# Shaping a nanobody against a helical surface of RecX

The surface covered by this nanobody lay on the regulatory protein RecX from Ligilactobacillus. It was built mostly from helices, with adjoining loops, and it mixed leucines and tyrosines with polar and charged side chains. All structures and binding effects described here were inferred by computation, and none was observed in an experiment.

Target sequence: MGIMVKKITSIAAQKKPGRFNIFLDGQYAFPVSENVLIKYRLTKGMELTEDLITALKQADLQAKAYNKALDYLSYQLRTEKEISTYLKKLATPADDIADIIAKLHELNLLDDLAYAKSYVRTSANTTDKGPFVITQKLKQKGVSQALITEALTEFSLEQQVQNAVKIAQKFVAKNSSISFQALKTKLQQRLATKGFSSEVISLVMDELQLTKDEDQQAEALKKQAQKIWRRYQRFDEPERSFKLKQALYRKGFSLTEIESYLQELAE

Starting nanobody sequence: QLQLVESGGGLVQAGGSMRLSCAASGFTNIFSAGWHRQAPGKQRELVAKIIGDVTEYDDSVKGRFTISRDNTKNTVYLQMNSLKVEDTAVYYCAAVDSSRHPQRLYWGQGTQVTVSS

Structure prediction before any mutation:
């Protein structure tokens, strides 16, 4: 029982860069990349077994996948997970994905720590995101927690406080129509939602040292009271006034402030 | 304000050499860069690219063109040797700065290379 072999009768360049057509026994058989041509030293007259033909086709598919990974990297840094996900979408066999990823690491084209540091620096300098939000995004990109922790050293406590103070100043400026107690509570929640820690939030509150402006507080109470009063127009006195007091108290105004307003209104 | 500016183009005889430069103002770290060209009436095509230290070339220019990068000068180069008339085109530099997110590909305005017979 003999092994079936076919002879390379010609190798013809395609119009596409680095691609060649292999002819076996006078008939077109399959294409290969230049890398496969060189690696296997394919020449006219060479005899190929079925096993070798299969290996050549698999090597060509791996070479194509590697070139697509390089092209994917030419437009931005990618995490290892991003490359792996991309290659899976191309139906690349798992062993080939592992080989490609190892090669990209060898060439210093994959570095999840460098990716994470770049992301942290950009986020710290150009966004209002805190460390928790940055961590969630990097986890989605497949960066390990150990590397995220190391990358976050690029975002110093001092800079975190500076960034959060800017958010707080804008928040305070835009929220003149709520009670002082509600302002402080909502500010702390805003900073937590942006991903800042309790430690940073505490430092921001200490830095700002917000104080109640009595004229601003009275005007905020008046505006809230007018809205609530209209909402309760279906109620008769004394129920309407009692419901107004309850609603204003829930919004963070003191009983002293509420009673002062109601006294002015009766005049 | 990231900007790419090409220079070094002009008229050259077939068989001659020319070096193109691409100054990458405002870039912190050029991770990847490439040269593309567009001949009259044709679509823009990739000529050469460099990603980290890995270079790749279009088959039509292999052995004749060399892409390189100097990050200390924020400059990308294309050395073109053994020029042919079919190399006549506007050559565009493209680059990515890895220090920013989201990353994007930036393009230069192009420099004309004309190869006379």
């Amino acid at each position: 029982m003999g092994i079936m072999v076919k002879k390379i009768t010609s190798i013809a360049a395609q119009k596409k860069p680095g691609r060649f057509n292999i002819f076996l026994d006078g008939q077109y058989a399959f294409p290969v990349s230049e890398n496969v041509l060189i690696k296997y030293r394919l020449t006219k007259g060479m005899e190929l077994t079925e096993d070798l033909i299969t290996a050549l086709k698999q090597a060509d598919l791996q070479a194509k996948a590697y070139n697509k990974a390089l092209d994917y990297l030419s437009y931005q840094l990618r995490t290892e997970k991003e490359i792996s996900t991309y290659l899976k979408k191309l139906a690349t066999p798992a062993d080939d994905i592992a080989d490609i990823i190892a090669k990209l690491h060898e060439l210093n084209l994959l570095d999840d720590l460098a990716y994470a540091k770049s992301y942290v620096r950009t986020s710290a300098n150009t966004t209002d995101k805190g460390p928790f939000v940055i961590t969630q995004k990097l986890k989605q990109k497949g960066v390990s927690q150990a590397l995220i922790t190391e990358a976050l050293t690029e975002f110093s406590l001092e800079q975190q406080v500076q960034n959060a103070v800017k958010i707080a100043q804008k928040f305070v400026a835009k929220n003149s129509s709520i009670s002082f107690q509600a302002l402080k509570t909502k500010l702390q929640q805003r900073l937590a939602t942006k991903g800042f820690s309790s430690e940073v939030i505490s430092l921001v509150m200490d830095e700002l040292q917000l104080t109640k402006d009595e004229d601003q507080q009275a005007e905020a109470l008046k505006k809230q009271a007018q809205k609530i009063w209209r909402r309760y127009q279906r109620f008769d006195e004394p129920e309407r006034s009692f419901k107004l007091k309850q609603a204003l108290y829930r919004k963070g105004f003191s009983l002293t402030e509420i009673e002062s307003y109601l006294q002015e209104l009766a005049e | 304000q990231l900007q790419l500016v090409e220079s070094g183009g002009g008229l050259v005889q077939a068989g001659g050499s020319m070096r193109l430069s691409c100054a990458a103002s405002g870039f912190t770290n050029i991770f990847s860069a490439g040269w593309h060209r567009q001949a009259p009436g044709k679509q823009r095509e990739l000529v050469a690219k460099i990603i980290g230290d890995v270079t790749e070339y279009d088959d039509s220019v292999k052995g004749r063109f060399t892409i390189s990068r100097d990050n200390t000068k924020n400059t990308v180069y294309l050395q073109m040797n053994s020029l042919k008339v079919e190399d006549t085109a506007v050559y565009y530099c493209a680059a990515v700065d890895s220090s920013r997110h989201p990353q994007r590909l930036y393009w230069g305005q192009g420099t004309q290379v004309t190869v006379s017979s």

Residues are numbered sequentially along each chain, without an antibody numbering scheme. Each step made one or more substitutions in the binding loops (CDR1, CDR2 and CDR3) of the best design so far and was compared with that design.

## Charged and polar positions in CDR2 and CDR3

Step 1 made the substitution Lys49→His in CDR2. The starting nanobody could not be placed reliably on RecX, so the lysine had no assignable partner. The mutation compromised predicted affinity and was dropped. The variant's placement was also uncertain. Histidine is shorter than lysine and usually uncharged, but there were no contacts to show whether either difference mattered.

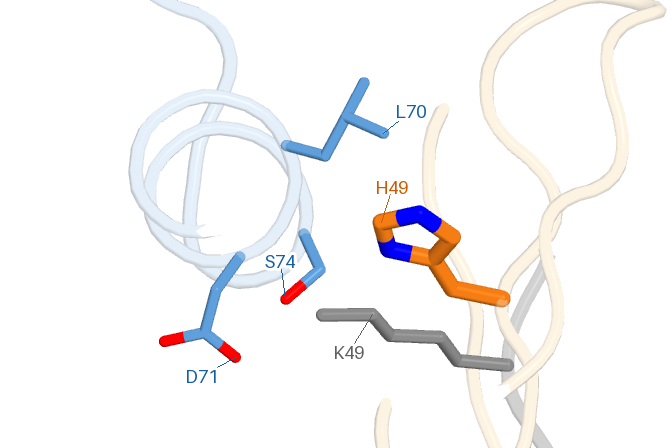
Lys49→His, with the old side chain in gray, the new one in orange, and target residues Leu70, Asp71 and Ser74 in blue. Each close-up shows one of several predicted models, with close polar atoms joined by dashes; some don't hold up in repeat predictions, and the text doesn't count them.

Step 2 combined Glu56→Asn in CDR2 with Arg100→Thr and His101→Ile in CDR3, again at positions with no established contacts. With these swapped in, the nanobody ended up a weaker predicted binder, and the starting design stayed. No dependable binding geometry emerged to explain the loss.

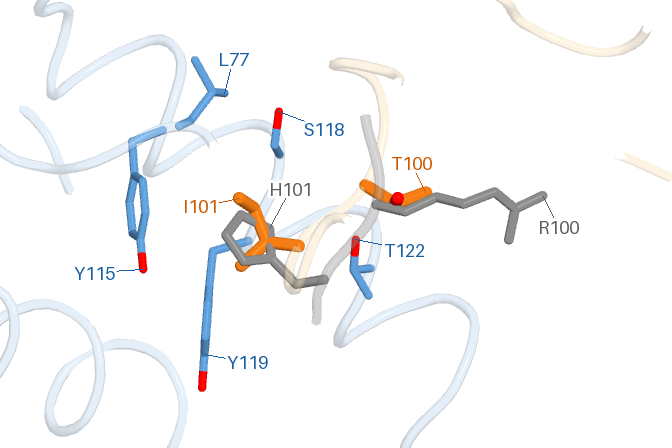
His101→Ile and Arg100→Thr, shown with target residues Leu77, Tyr115, Ser118, Tyr119 and Thr122.

Step 3 introduced Arg100→Ile, Gln103→Asn and Arg104→Pro in CDR3, where the original partners were likewise unknown. If tested, this variant would be expected to come out ahead of the starting design, and it became the best design so far.

The nanobody now occupied a defined site. Its Ile100 made a backbone hydrogen bond to target Ser118, its Pro104 grazed target Tyr75, and its Asn103 made no lasting contact. Removing two long, charged side chains and stiffening the loop with proline may have suited this partly nonpolar surface, although no single substitution could be credited.

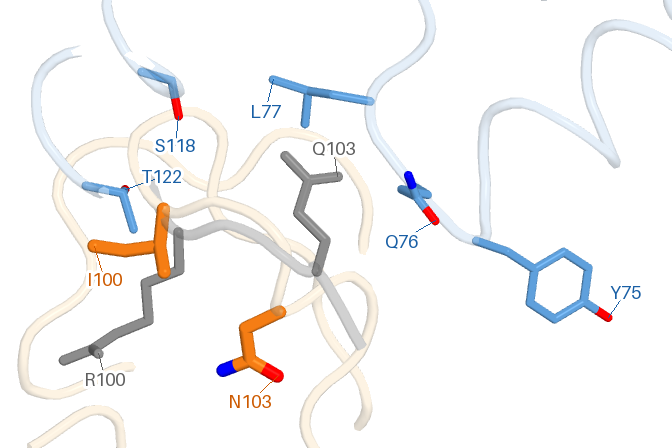
Gln103→Asn and Arg100→Ile, shown with target residues Tyr75, Gln76, Leu77, Ser118 and Thr122.

## CDR3 and its neighbors along the target helices

Step 4 made His101→Tyr. The histidine rested against target Tyr115 and Tyr119 and formed a backbone hydrogen bond to Thr122. Put simply, the nanobody was predicted to stick about as before, so histidine was retained.

Tyrosine kept those contacts, adding packing on target Thr122 and a backbone hydrogen bond to Ser118. Binder Ser99 and Pro102 gained backbone hydrogen bonds to target Arg121 and Gln76, respectively, while binder Ser98 lost its packing on target Leu77. The added contacts brought no clear advantage.

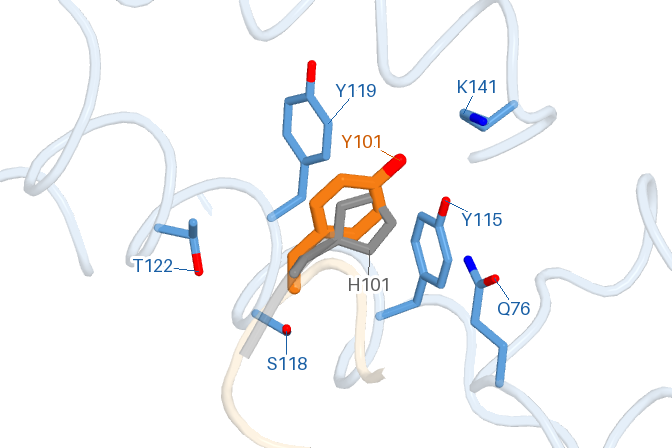
His101→Tyr, shown with target residues including Gln76, Tyr115, Ser118, Tyr119 and Thr122.

Step 5 joined Ile51→Met in CDR2 to Ser98→Leu and Ser99→Trp in CDR3. Ile51 had packed against target Leu73, Ser74 and Leu109, Ser98 had lain on target Leu77, and Ser99 had made a backbone hydrogen bond to target Ser118. The variant showed essentially unchanged predicted binding and was not carried forward.

The nanobody shifted on the surface. Met51 met target Leu73, Tyr75 and Leu109, Leu98 stayed on target Leu77, and Trp99 engaged target Arg121 through packing and a backbone hydrogen bond. Binder Ser32 transferred its contacts from target Ser74 to Tyr75, which also gained a hydrogen bond from binder His36, while binder Phe31 left target Leu73. These gains and losses may have balanced.

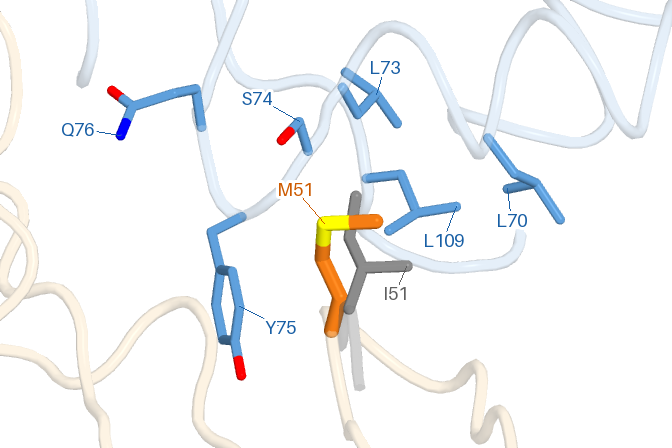
Ile51→Met, shown with target residues including Leu73, Ser74, Tyr75 and Leu109.

Step 6 used Ser98→Gly to remove the small side chain lying on target Leu77. The mutation spared predicted affinity without improving it, and serine stayed. Glycine only brushed target Leu77 and Ser118, and binder Ile51 lost its packing on target Leu73. The serine side chain apparently contributed little.

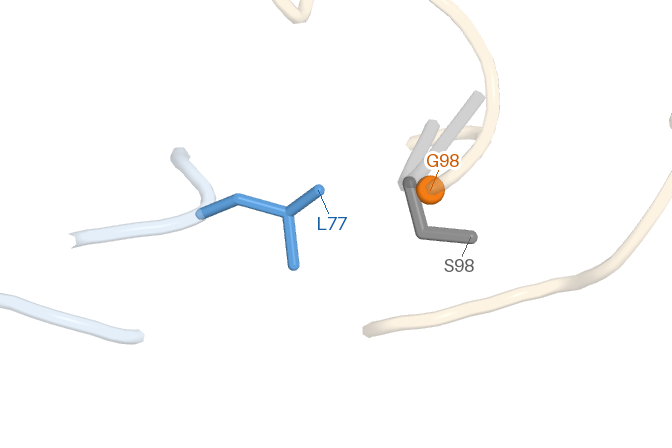
Ser98→Gly, shown with target Leu77.

Step 7 combined Phe31→Glu in CDR1 with Ser98→Met and Pro104→Trp. Phe31 had sat against target Leu73, Leu77 and Leu109, with Ser98 also on that Leu77 and Pro104 just reaching target Tyr75. With these swapped in, the nanobody ended up a far weaker predicted binder, and the set was rejected.

The variant had no reliable placement. A carboxylate among leucines would be costly to strip of water, making Glu31 a plausible cause, but the bulkier CDR3 residues could also have contributed.

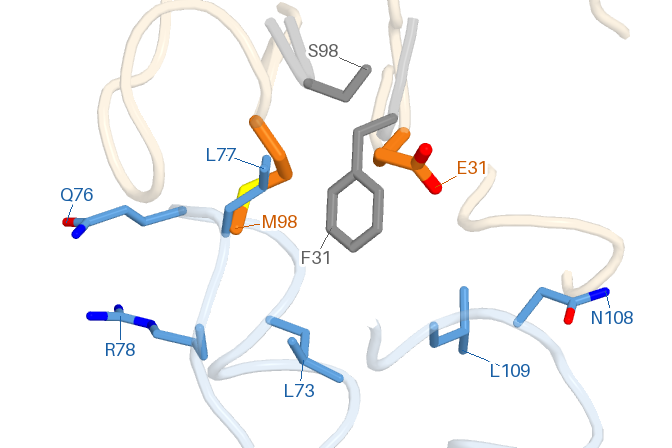
Ser98→Met and Phe31→Glu laid onto the earlier design's pose, with target residues including Leu73, Leu77 and Leu109.

Step 8 made Glu56→Asp, shortening a CDR2 side chain that had no persistent contact with RecX. In a test, this variant would be expected to finish level with the best design so far, and glutamate was kept. Aspartate found no steady partner either, which probably explained the indifference.

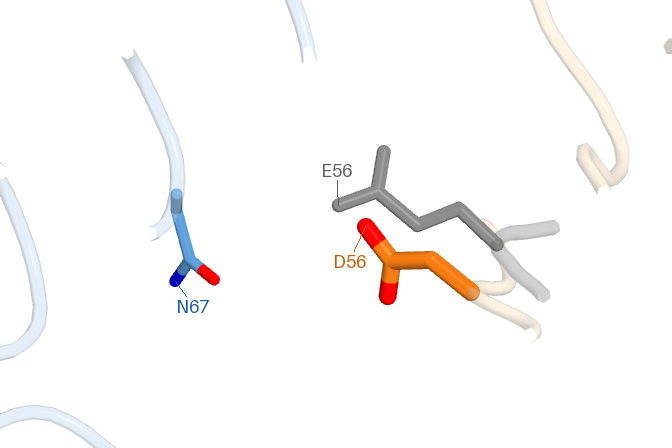
Glu56→Asp, shown with target Asn67.

Step 9 made Ser99→Leu, replacing a residue that formed a backbone hydrogen bond to target Ser118. Put simply, the nanobody was predicted to stick far more tightly, and this variant became the best design so far.

Leu99 itself made only glancing contact with target Leu77, Ser118 and Arg121. Its neighbor Ile100, however, now packed against target Tyr115, Ser118 and Tyr119. Binder His101 gave up those tyrosines, and binder Ser98 eased away from target Leu77. Leucine probably acted indirectly, favoring a loop shape that seated a nonpolar isoleucine against the aromatic rings.

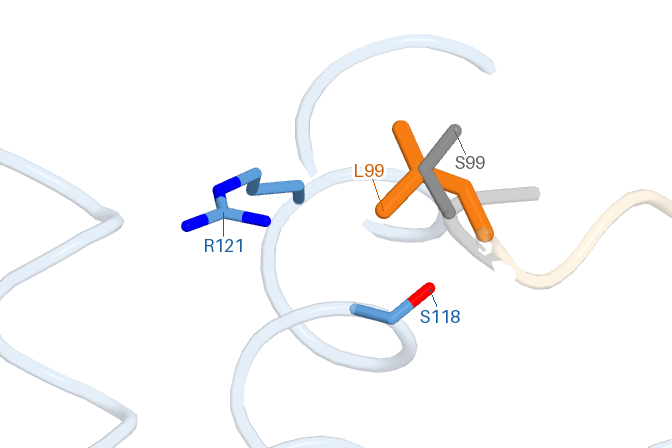
Ser99→Leu, shown with target residues Ser118 and Arg121.

## The surfaces around target Ser74 and Ser118

Step 10 brought together Ser32→Lys, Ser98→Thr and Ile100→Leu. Ser32, in CDR1, had packed on target Ser74 and hydrogen-bonded to its backbone, while Ser98 lightly touched target Leu77. Ile100 had lain against target Leu77, Tyr115, Ser118 and Tyr119, with backbone hydrogen bonds to Ser118 and Thr122.

The variant showed much poorer predicted binding and was discarded. It could not be positioned with confidence. Lysine may have crowded the close CDR1 contact, or leucine's different branching may have unsettled CDR3, but these effects could not be separated.

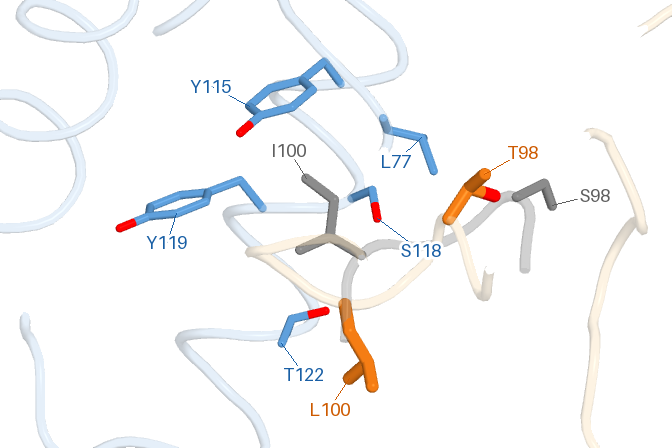
Ile100→Leu and Ser98→Thr laid onto the earlier design's pose, with target residues Leu77, Tyr115, Ser118, Tyr119 and Thr122.

Step 11 made Ser32→Gln alone, replacing the serine bonded to the backbone of target Ser74. The mutation severely compromised predicted affinity and was dropped. No trustworthy complex remained. Glutamine can also form hydrogen bonds, so the likely difficulty was its length at a point where the two proteins approached closely.

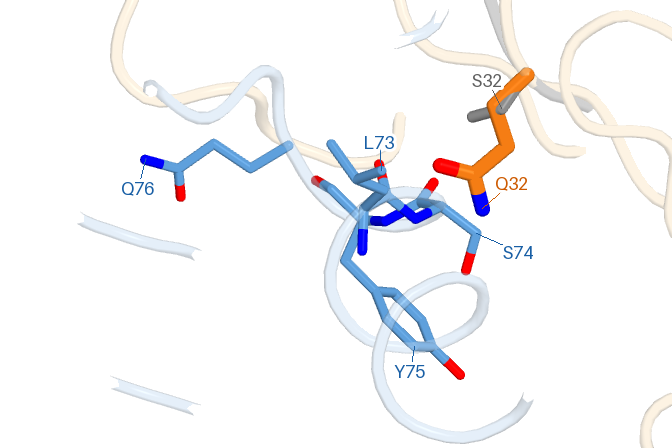
Ser32→Gln laid onto the earlier design's pose, with target residues Leu73, Ser74, Tyr75 and Gln76.

Step 12 combined Phe31→Tyr with Val96→His and Leu105→Phe in CDR3. Phe31 had covered target Leu73, Leu77 and Leu109, while Val96 and Leu105 both leaned on target Tyr75. With these swapped in, the nanobody ended up a much weaker binder in the prediction, and none was kept.

The new contacts could not be assigned. A hydroxyl beside the leucines or larger rings beside target Tyr75 could each have disturbed the fit.

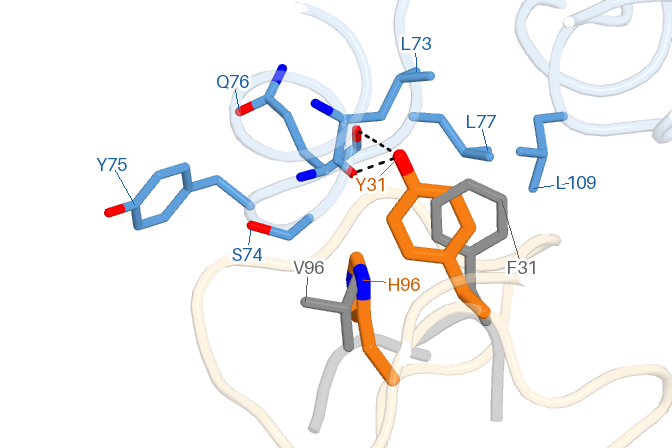
Phe31→Tyr and Val96→His, shown with target residues including Leu73, Tyr75, Leu77 and Leu109.

Step 13 introduced Ile51→Leu, Ile100→Tyr and His101→Phe. Ile51 had contacted target Leu73, Ser74 and Leu109, Ile100 had occupied the patch around target Tyr115 and Tyr119, and His101 had skimmed target Thr122. If tested, the variant would be expected to fall far behind the best design so far, so it was set aside.

Leu51 packed on target Leu70, Leu73 and Leu109. Tyr100 lost the isoleucine's contacts, including its backbone hydrogen bonds, and lay on target Arg121, while Phe101 took over target Tyr115, Tyr119 and Thr122. Binder Leu99, Phe101 and Pro102 gained backbone hydrogen bonds, but binder Pro104 lost its packing on target Gln76. Displacing residue 100 from its seat was a plausible cause of the decline, though not an isolated one.

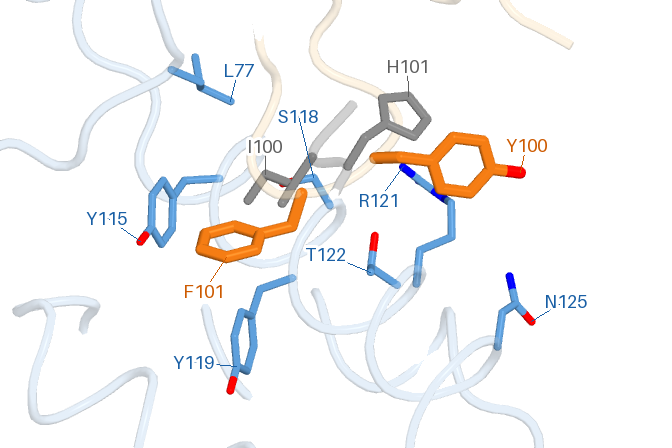
Ile100→Tyr and His101→Phe, shown with target residues including Tyr115, Ser118, Tyr119, Arg121 and Thr122.

## The stretch from target Tyr66 to Gln76

Step 14 made Pro104→His, replacing the proline that rested on target Gln76. Put simply, the nanobody was predicted to stick far less tightly, and proline stayed. The variant had no well-defined position on RecX. Proline restricts the backbone, so its removal may have cost both a contact and the shape of CDR3.

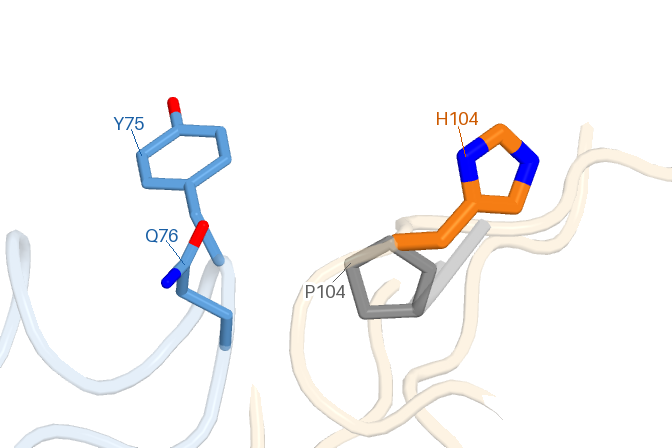
Pro104→His, shown with target residues Tyr75 and Gln76.

Step 15 made Val96→Phe, enlarging a side chain that packed against target Tyr75. The variant showed far poorer computed binding and was rejected. Its placement was again unreliable. Because both residues are hydrophobic, the result suggested a limit on size or shape, consistent with the earlier variant containing His96.

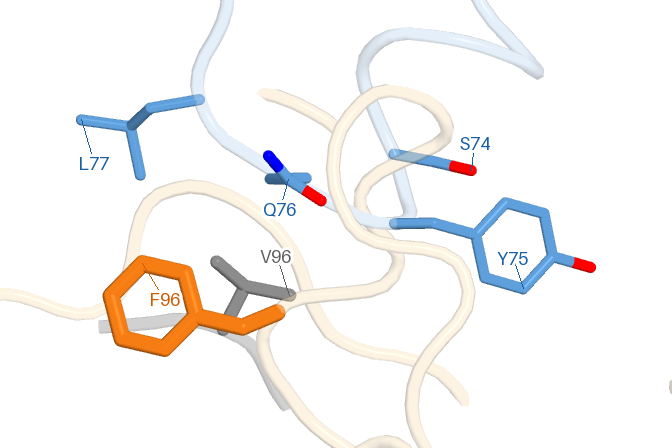
Val96→Phe laid onto the earlier design's pose, with target residues Ser74, Tyr75, Gln76 and Leu77.

Step 16 made Val54→Ile in CDR2, where valine only just reached target Tyr66, Leu70 and Leu107. The mutation boosted predicted affinity and was kept. Isoleucine packed against target Leu70, probably because its extra carbon closed a small gap between nonpolar surfaces.

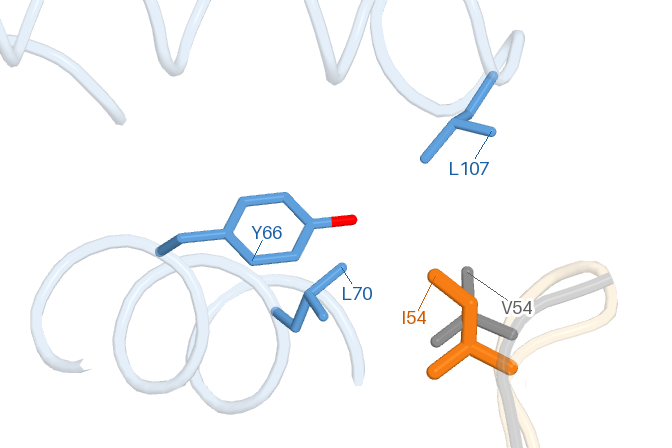
Val54→Ile, shown with target residues Tyr66, Leu70 and Leu107.

## The interface as a whole

The best design overall carried Val54→Ile, Ser99→Leu, Arg100→Ile, Gln103→Asn and Arg104→Pro. It was predicted to bind far better than the start, with a confidently modelled interface.

Final nanobody sequence: QLQLVESGGGLVQAGGSMRLSCAASGFTNIFSAGWHRQAPGKQRELVAKIIGDITEYDDSVKGRFTISRDNTKNTVYLQMNSLKVEDTAVYYCAAVDSLIHPNPLYWGQGTQVTVSS

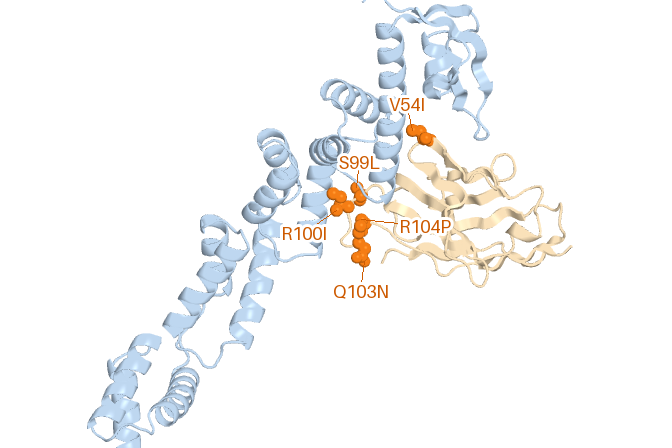
The whole final complex, with RecX in pale blue, the nanobody in pale orange, and the side chains that differ from the start as orange spheres.

In CDR1 and CDR2, the predictions favored nonpolar side chains over the target's leucines: binder Phe31 on Leu73, Leu77 and Leu109, binder Ile51 on Leu73 and Leu109, and binder Ile54 on Leu70. They also favored a small hydrogen-bonding residue, Ser32, against target Ser74. Binder Lys49 formed a salt bridge with target Asp71 in the final model, a possible reason for preferring a long, positive side chain there over histidine.

In CDR3, they favored compact Val96 against target Tyr75, Pro104 against target Gln76, and Ile100 against target Tyr115 and Tyr119, with backbone hydrogen bonds to target Ser118 and Thr122. Binder Leu99 appeared to support that arrangement despite touching little itself. Binder positions 56, 98 and 101 each tolerated the single substitution tried, before Leu99 was introduced.

The clearest changes to avoid were lengthening residue 32, placing a large ring at 96 and replacing Pro104. Added charge or polarity at 31 and an aromatic ring at 100 also appeared unfavorable, although those predictions came only from combined substitutions.